Substitutions in a nanobody against a C-type lectin domain-containing protein

The target is a C-type lectin domain-containing protein from Sinocyclocheilus, shown here as what may be one domain of it.

Target sequence: VEFLSLSLCRKVELMVTDNCMSLMCVAFSQLRVSNKYVFVPEKVNWRDAQTYCRQHYTDIATVNNQQDNDNVLKTLANENGWIGLYRTSGTTPLIWSDGSKFTYADWEPGQPSNNNNIQWCVNIYEKHWNDQECYFKFPFVCHLELKVQFTQK

Starting nanobody, the first current lead: QVQLQESGGGLVQAGGSLRLSCAASGSTSSIDYMGWYRQAPGKEREQVAGIFSDGDTDYADSVKGRFTISRDNDTVYLQMNSLKPEDTAVYYCAAVRFRRGPSGDNDYYWGQGTQVTVSS

This is the structural model for those sequences.
Amino acid sequence: VEFLSLSLCRKVELMVTDNCMSLMCVAFSQLRVSNKYVFVPEKVNWRDAQTYCRQHYTDIATVNNQQDNDNVLKTLANENGWIGLYRTSGTTPLIWSDGSKFTYADWEPGQPSNNNNIQWCVNIYEKHWNDQECYFKFPFVCHLELKVQFTQK
Amino acid sequence: QVQLQESGGGLVQAGGSLRLSCAASGSTSSIDYMGWYRQAPGKEREQVAGIFSDGDTDYADSVKGRFTISRDNDTVYLQMNSLKPEDTAVYYCAAVRFRRGPSGDNDYYWGQGTQVTVSS
């Protein structure tokens, strides 16, 4: 099962054969719903989490729908963690780090509160979304895409 | 249920130093983070420095290397060196209890603020 990691499917199968890619990618798809997202257990502030995700993966996690949210929650495995939703001032709308349109949310009741206009970043806390000060330190979730990515052959 | 008393503000020349103090009293055993925030006229309040209950610290980029936060029991200090006119603001101490459970939010307890004025 671990031989079927998404990383191997992304790179090796695209370079080898269509048959290998087809079989391994289907297996990886079935086993890897949670592998679109990556949990990083190191507690850091939101901006450092964003920087890490952009350096090592695609970006800090974007959540566009219920299925994405379920996958992020599985990836977190009951841990709390930063996601890619933030604002640039106390009064501007929340936006995704990757530029995705903000349409879906799973707010904890009463959130976002933006207490004192200083809670500009968003984490998942006990399975629901909550705004927090960007300087607080949490683990985080990165978004992983297959960018290597389809060198189409 | 948490009371904060700030002291140590004042007028100082650029390049000078000040030390702010924030004494917490009341139900302090559940405080997860204590920090200094500042607000200049016409600007949004911003984090300056903070210290977590485990002793870890964090600093705004604009003050790294110049300011040092420390804690002694329930009193938090901010040593401010190499002060610049842009550091002029009201400085607020806050104690933060992180949210507990799905229906909670952070509890913030704020001091009254102390003015720091840095003349050029």
């Amino acid at each position: 099962v671990e031989f079927l990691s998404l990383s191997l499917c992304r790179k090796v199968e695209l370079m080898v054969t269509d048959n290998c890619m087809s079989l391994m990618c289907v297996a990886f798809s079935q086993l890897r719903v949670s592998n679109k997202y990556v949990f990083v257990p190191e507690k850091v502030n939101w901006r450092d989490a964003q920087t890490y995700c952009r350096q090592h993966y695609t970006d800090i996690a974007t959540v566009n729908n219920q299925q994405d949210n379920d996958n992020v929650l599985k990836t977190l495995a009951n841990e709390n963690g930063w996601i890619g939703l933030y604002r640039t001032s106390g009064t501007t709308p929340l936006i995704w780090s990757d530029g995705s349109k903000f349409t879906y949310a799973d707010w904890e009741p009463g959130q976002p509160s933006n207490n004192n206009n200083i809670q500009w970043c968003v984490n998942i806390y006990e399975k629901h979304w909550n705004d927090q000060e960007c300087y607080f330190k949490f683990p985080f979730v990165c978004h992983l895409e297959l960018k290597v990515q389809f060198t189409q052959k | 249920q948490v009371q904060l008393q700030e002291s140590g503000g004042g007028l100082v020349q650029a390049g000078g130093s000040l030390r702010l103090s924030c004494a917490a009293s009341g139900s302090t055993s559940s405080i997860d983070y204590m920090g200094w925030y500042r607000q200049a006229p016409g600007k949004e309040r911003e984090q300056v420095a903070g210290i977590f209950s485990d002793g870890d610290t964090d600093y705004a980029d604009s003050v790294k290397g110049r300011f040092t936060i420390s804690r002694d029991n329930d009193t938090v200090y901010l040593q401010m060196n190499s002060l610049k006119p842009e550091d002029t603001a009201v400085y607020y101490c806050a104690a933060v209890r992180f949210r507990r459970g799905p229906s909670g939010d952070n509890d913030y307890y704020w001091g009254q603020g102390t003015q720091v004025t840095v003349s050029s």

The complexes described here are computed models, and the effects on binding are likewise inferred from those models, not measured. Residues are numbered sequentially along each chain shown.

The binder is altered by arginine in place of Tyr33, in CDR1. Its predicted grip on the target is thereby kept about as it was, and the current lead stands. Tyr33 packs against target Phe136, whereas Arg33 lies against target Tyr135 in a shifted pose. Binder Tyr37 loses its hydrogen bond and packing with target Glu133, while binder Phe52 gains Tyr135. The new contacts possibly offset the lost ones.

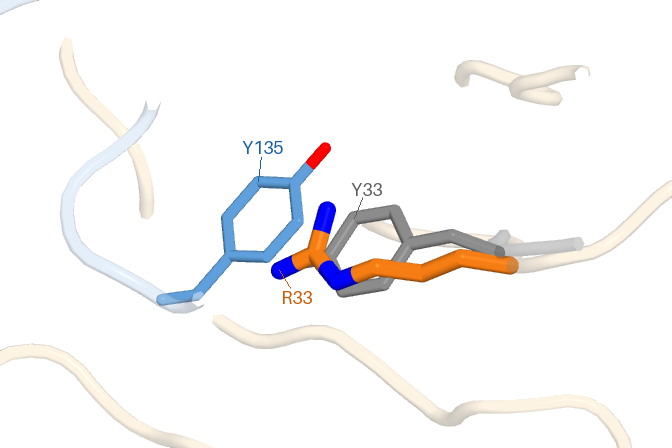
Close-up of arginine (orange) in place of Tyr33 (gray), with target Tyr135 in blue and the old binder laid onto the new pose. Dashes in these pictures mark polar contacts in a single prediction; the description keeps to bonds found in a majority of the models.

In the variant with proline in place of Asp58 (CDR2) and serine in place of Asn106 (CDR3), modelled recognition of the target is about equal to that of the current lead, which is retained. Asp58 only grazes target Asn45 and Tyr135, and Pro58 packs on Tyr135. Asn106 hydrogen-bonds to target Gln132, a bond the shorter Ser106 does not make. A gain at one position may cancel a loss at the other, but the pair cannot be separated.

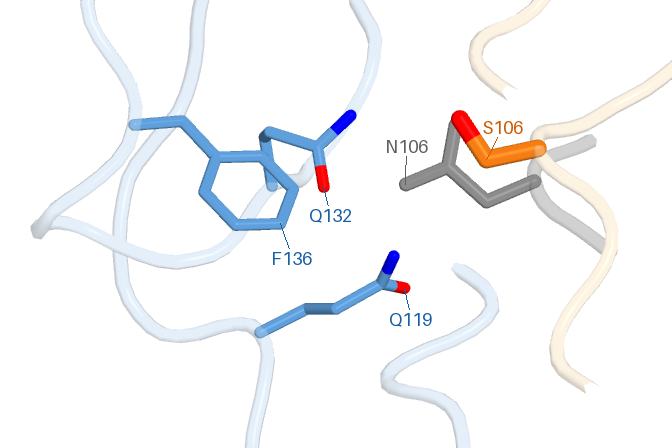
Close-up of serine in place of Asn106, near target Gln119, Gln132 and Phe136.

Assuming the binder acquires leucine in place of Pro102 and proline in place of Asn106, both in CDR3, the complex with the target is predicted to be more stable. The variant becomes the current lead. Neither new side chain does more than brush the target, and the Asn106 bond to Gln132 is gone. Binder Arg99 also loses its salt bridge with target Glu108, though the backbone of Gly104 gains a hydrogen bond to Gln132. These contacts do not clearly account for the improvement, nor show which substitution matters.

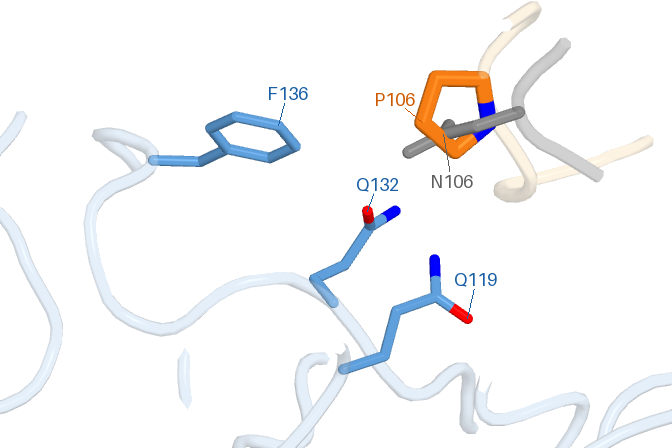
Close-up of proline in place of Asn106, near target Gln119, Gln132 and Phe136.

The binder is altered by tyrosine in place of Asp56 (CDR2) and serine in place of Pro106 (CDR3). Its grip on the target is thereby greatly loosened, according to the model, and neither substitution is kept. In the current lead, Asp56 forms a salt bridge with target Lys137, while Pro106 has only light contacts. The variant has no reliably placed interface. Tyrosine carries no charge to pair with Lys137, which probably contributes, though the share of Ser106 is unknown.

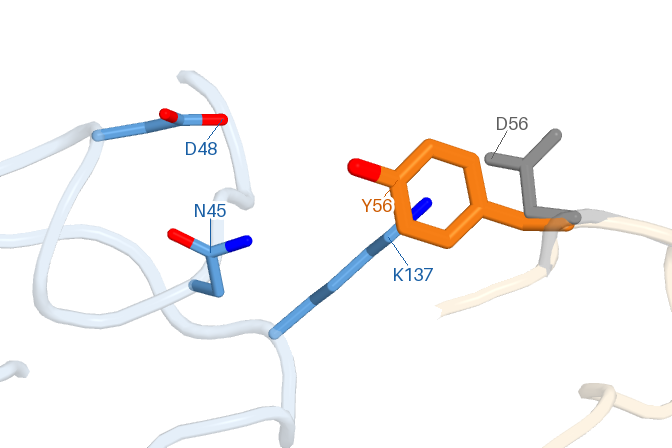
Close-up of tyrosine in place of Asp56, near target Asn45, Asp48 and Lys137, with the variant laid onto the earlier design's pose.

In the variant with phenylalanine in place of Tyr33 (CDR1), tyrosine in place of Asp58 (CDR2) and asparagine in place of Asp105 (CDR3), computed recognition of the target is improved over the current lead. All three substitutions are carried forward. Phe33 packs on target Tyr135 as well as Phe136, and Tyr58 rests on Tyr135, as Asp58 does. Asn105 packs on target Gln111, replacing a hydrogen bond from Asp105 to Ser113. Binder Glu44 loses its contacts with target Ser89, Gly90 and Thr91. More aromatic surface against Tyr135 and Phe136 may help, but the three effects remain unseparated.

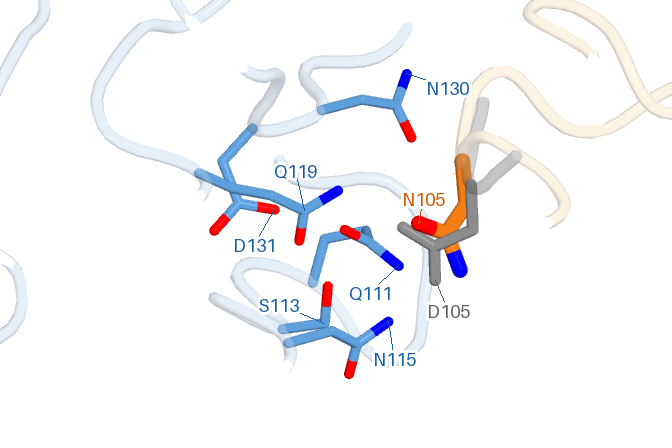
Close-up of asparagine in place of Asp105, near target Gln111, Ser113, Asn115, Gln119, Asn130 and Asp131.

Assuming the binder acquires tyrosine in place of Arg99, in CDR3, the complex with the target is expected to be more stable, and the variant becomes the current lead. Arg99 packs on target Tyr125. Tyr99 keeps that contact, adds packing on Phe138 and hydrogen-bonds to Asn80. As the only substitution, it accounts for the gain, probably because an aromatic ring suits the neighboring Tyr125 and Phe138 better than a charged chain.

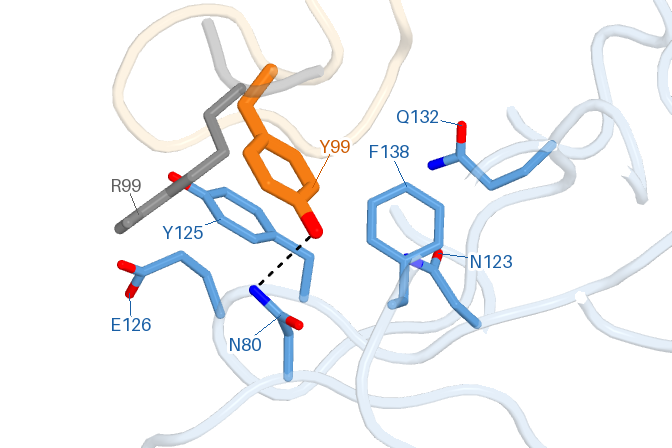
Close-up of tyrosine in place of Arg99, near target Asn80, Asn123, Tyr125, Glu126, Gln132 and Phe138.

The binder is altered by aspartate in place of Ser53 (CDR2) and tyrosine in place of Phe98 (CDR3). Its modelled grip on the target is thereby kept about as it was, and the current lead is unchanged. Residue 53 has no steady target contact in either form. Tyr98 still packs on target Phe136 and Phe138 and adds a hydrogen bond to the backbone of Lys137. Meanwhile, binder Tyr99 gives up Asn80 and Tyr125 for Lys43 and Pro139, a trade that may cancel the benefit.

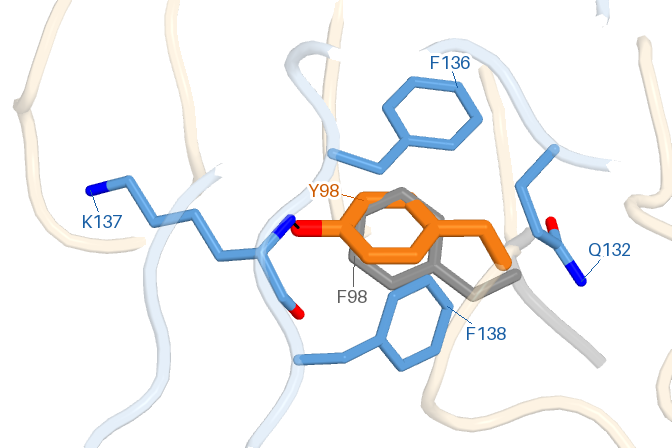
Close-up of tyrosine in place of Phe98, in the variant that also carries Asp53, near target Gln132, Phe136, Lys137 and Phe138.

In the variant with tyrosine in place of Phe98 alone, predicted recognition of the target is about equal to that of the current lead, which again stands. Tyr98 makes the same new bond to the backbone of Lys137, and Tyr99 again leaves Asn80 and Tyr125. Binder Asn105 also gains a hydrogen bond to target Asn115. The added hydroxyl thus seems to bring no net advantage, with or without Asp53.

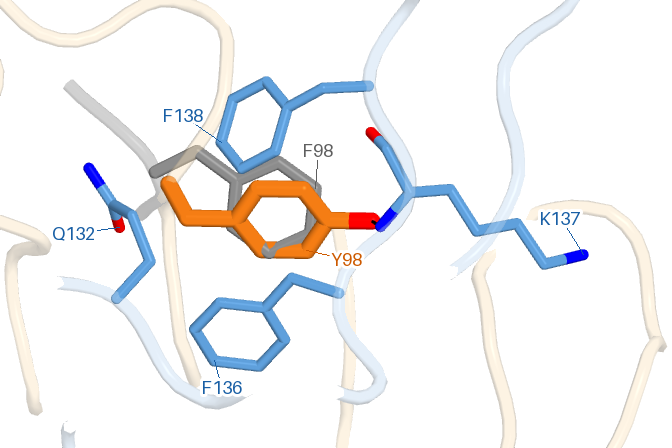
Close-up of tyrosine in place of Phe98 as a single substitution, near target Gln132, Phe136, Lys137 and Phe138.

Assuming the binder acquires phenylalanine in place of Tyr99, in CDR3, the complex with the target is predicted to be more stable, and Phe99 enters the current lead. The hydrogen bond from Tyr99 to target Asn80 disappears, but Phe99 packs on Asn80, Tyr125 and Phe138. The backbone of neighboring Phe98 gains a hydrogen bond to Gln132. A likely reading is that this largely aromatic site favors a ring without a polar hydroxyl.

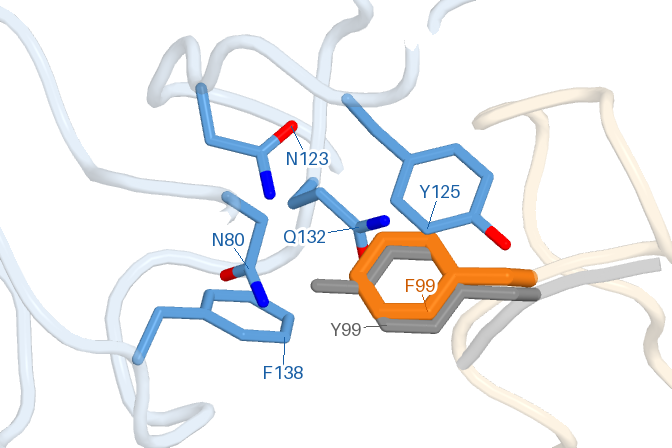
Close-up of phenylalanine in place of Tyr99, near target Asn80, Asn123, Tyr125, Gln132 and Phe138.

The binder is altered by tyrosine in place of Phe99, glycine in place of Ser103 and leucine in place of Asn105, all in CDR3. Its grip on the target is thereby greatly loosened in the prediction, and the current lead is retained. Before the change, Phe99 packs on Asn80, Tyr125 and Phe138, Ser103 hydrogen-bonds to target Glu108, and Asn105 packs on Gln111. Afterwards the interface cannot be placed with confidence. Glycine has no side chain with which to replace the serine bond, a plausible part of the loss, but the three substitutions are not separated.

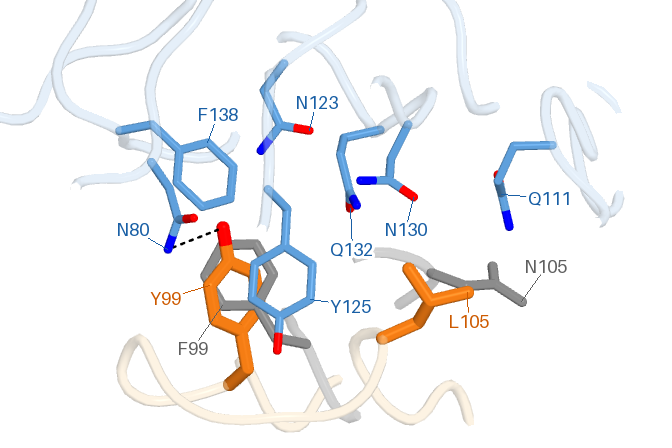
Close-up of tyrosine in place of Phe99 and leucine in place of Asn105, near target Asn80, Gln111, Asn123, Tyr125, Asn130, Gln132 and Phe138.

In the variant with leucine in place of Phe99, computed recognition of the target is poorer than in the current lead, so Phe99 stays. Leu99 touches the same three target residues, Asn80, Tyr125 and Phe138, but the backbone bond from Phe98 to Gln132 is lost. Leucine is greasy but not aromatic, which suggests that the ring itself matters here.

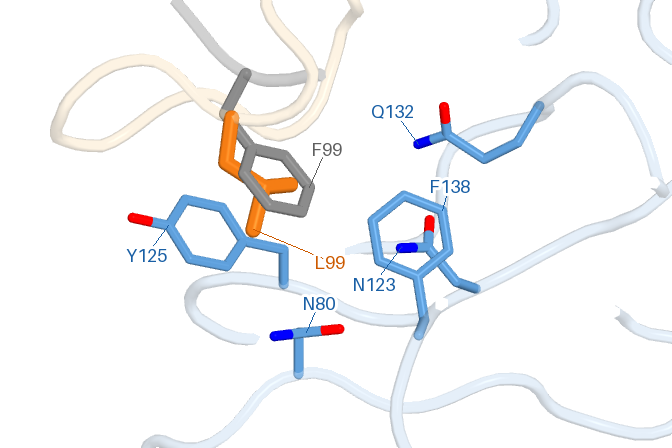
Close-up of leucine in place of Phe99, near target Asn80, Asn123, Tyr125, Gln132 and Phe138.

Assuming the binder acquires leucine in place of Gly104 and aspartate in place of Asn105, both in CDR3, the complex with the target is expected to be far less stable. Neither is carried forward. The backbone of Gly104 hydrogen-bonds to target Glu108 and Gln132; Leu104 loses both bonds and packs on Tyr125. Asp105 gains hydrogen bonds to Ser113 and Gln119, yet the pose shifts, and binder Phe33 and Tyr37 lose Phe136 and Glu133 respectively. The bulk added at position 104 may force the shift, though Asp105 could contribute.

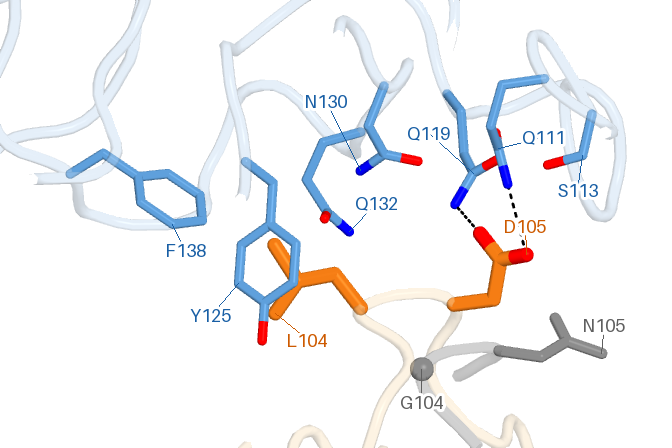
Close-up of leucine in place of Gly104 and aspartate in place of Asn105, near target Gln111, Ser113, Gln119, Tyr125, Asn130, Gln132 and Phe138, with the old binder laid onto the new pose.

The binder is altered by tyrosine in place of Phe33 (CDR1), with arginine in place of Phe99 and asparagine in place of Pro106 (both CDR3). Its modelled grip on the target is thereby greatly loosened, and the current lead remains. Tyr33 keeps its packing on Tyr135 and Phe136. Arg99 forms a salt bridge with Glu108 and a hydrogen bond to Asn130, and Asn106 bonds to Gln132. However, residue 99 no longer packs on Asn80 or Phe138, and Phe98 also leaves Phe138. The added polar contacts apparently do not repay the lost packing, although no single substitution can be blamed.

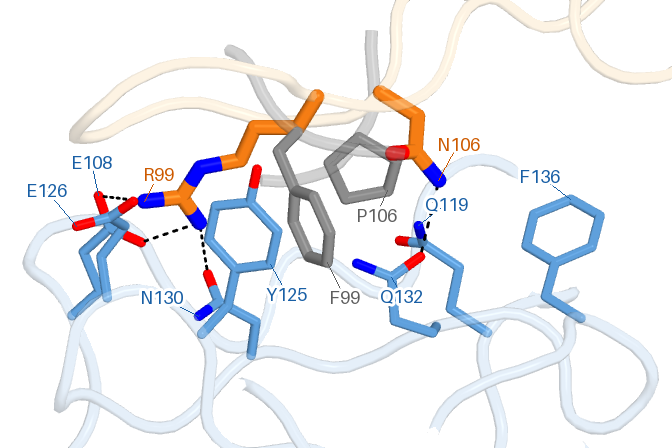
Close-up of arginine in place of Phe99 and asparagine in place of Pro106, near target Glu108, Gln119, Tyr125, Glu126, Asn130, Gln132 and Phe136.

In the variant with tryptophan in place of Phe33 (CDR1) and aspartate in place of Ser103 (CDR3), predicted recognition of the target is far poorer than in the current lead, which is kept. Phe33 packs on Tyr135 and Phe136, and Ser103 hydrogen-bonds to Glu108; the variant yields no dependable interface. Aspartate would place a negative charge near the negative Glu108, a probable source of repulsion, but the larger Trp33 may also be at fault.

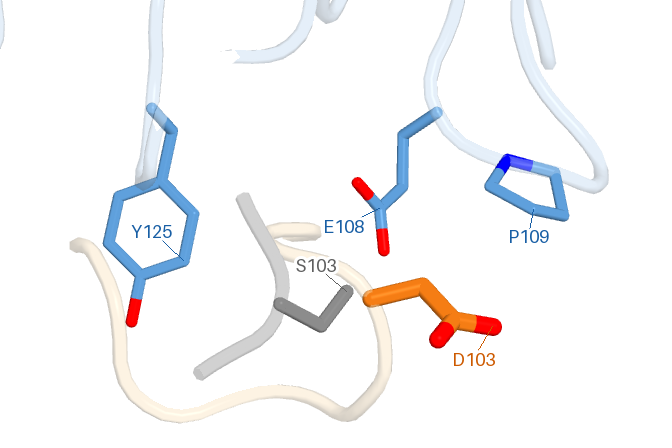
Close-up of aspartate in place of Ser103, near target Glu108, Pro109 and Tyr125.

Assuming the binder acquires tyrosine in place of Phe98 and valine in place of Gly104, both in CDR3, the complex with the target is predicted to be far less stable, and the current lead stands. Its Phe98 packs on Phe136 and Phe138, and the backbone of Gly104 bonds to Glu108 and Gln132. No trustworthy arrangement replaces these contacts. Since Tyr98 alone is nearly neutral in an earlier lead, suspicion falls on the bulkier Val104, without proof.

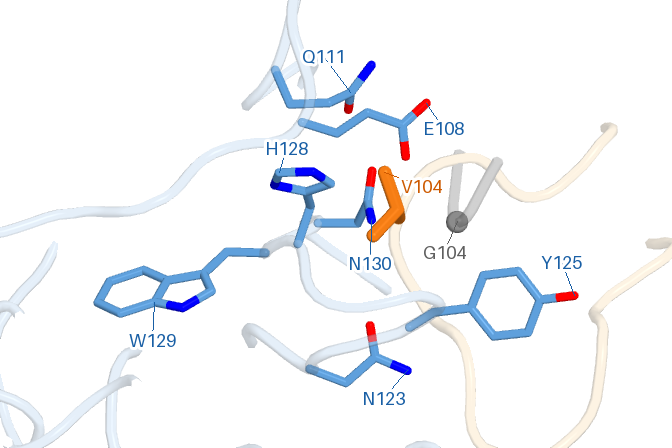
Close-up of valine in place of Gly104, near target Glu108, Gln111, Asn123, Tyr125, His128, Trp129 and Asn130, with the variant laid onto the earlier design's pose.

The binder is altered by valine in place of Leu102, in CDR3. Its grip on the target is thereby kept about as it was, the model suggests, and Leu102 is retained. Leu102 packs on target Glu126, while the smaller Val102 only skims Glu126 and Tyr125. Binder Asp56 gains packing on Lys137. The contact at position 102 seems to carry little weight.

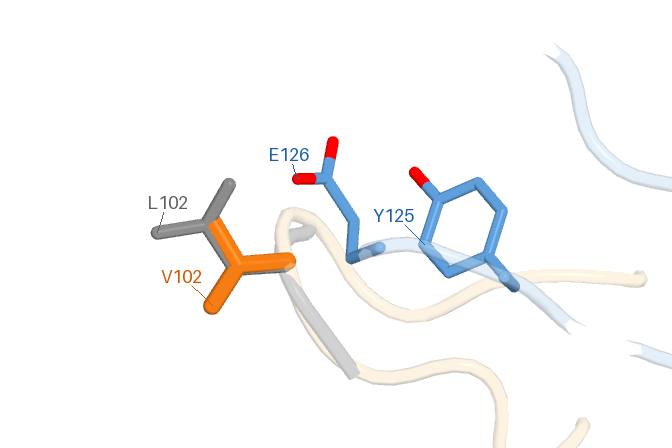
Close-up of valine in place of Leu102, near target Tyr125 and Glu126.

In the variant with alanine in place of Tyr108, in CDR3, modelled recognition of the target is far poorer than in the current lead, and Tyr108 stays. Tyr108 both packs on and hydrogen-bonds to target Glu133. Alanine has neither the ring nor the hydroxyl, and the interface is no longer confidently placed. With nothing else changed, the loss belongs to this residue.

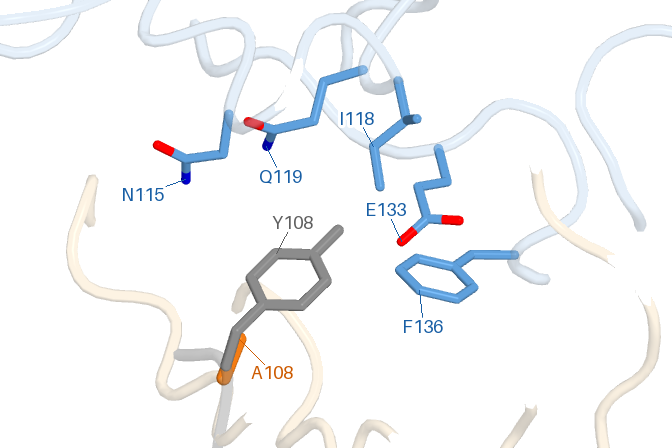
Close-up of alanine in place of Tyr108, near target Asn115, Ile118, Gln119, Glu133 and Phe136.

The overall best design is therefore the lead that gained Phe99. Relative to the starting nanobody it carries Phe33, Tyr58, Phe99, Leu102, Asn105 and Pro106, and it is predicted to bind far better, through a confidently modelled interface.

Sequence of the best design: QVQLQESGGGLVQAGGSLRLSCAASGSTSSIDFMGWYRQAPGKEREQVAGIFSDGDTYYADSVKGRFTISRDNDTVYLQMNSLKPEDTAVYYCAAVRFFRGLSGNPDYYWGQGTQVTVSS

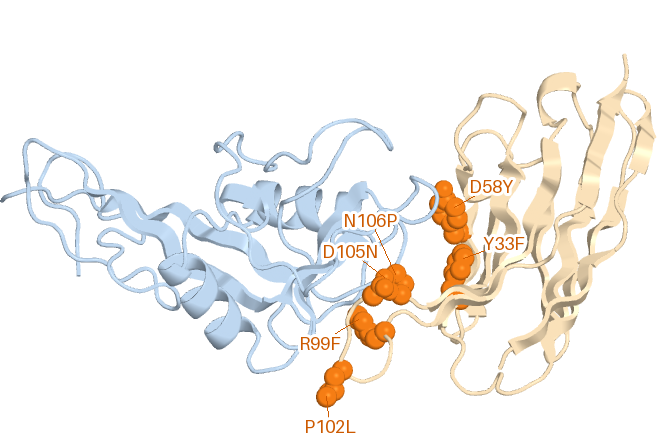
The whole complex, with the target in pale blue, the binder in pale orange and the side chains that differ from the start as orange spheres.

The predictions favor a binder that sets aromatic side chains against the target's Tyr125, Tyr135, Phe136 and Phe138. The clearest case is position 99, where phenylalanine outranks tyrosine and leucine in single substitutions, and tyrosine outranks arginine. Phe33, Phe52, Tyr58 and Phe98 extend this aromatic contact, although Phe33 and Tyr58 arrive together with Asn105, so their separate worth is unknown. Tyr108 should be kept for Glu133, as its loss alone is predicted to be severe. Polar groups appear useful where they have a defined partner: Asp56 with Lys137, and Ser103 with Glu108. Gly104 is best left without a side chain, since both bulkier replacements accompany large predicted losses, though never alone. Asn105 and Pro106 belong to the best design, but their individual contributions are unresolved. Position 102 tolerates leucine or valine, and tyrosine at position 98 brings no gain. What to avoid, on this evidence, is charge at position 99, bulk at 104, and a trade of well-packed rings for extra polar contacts.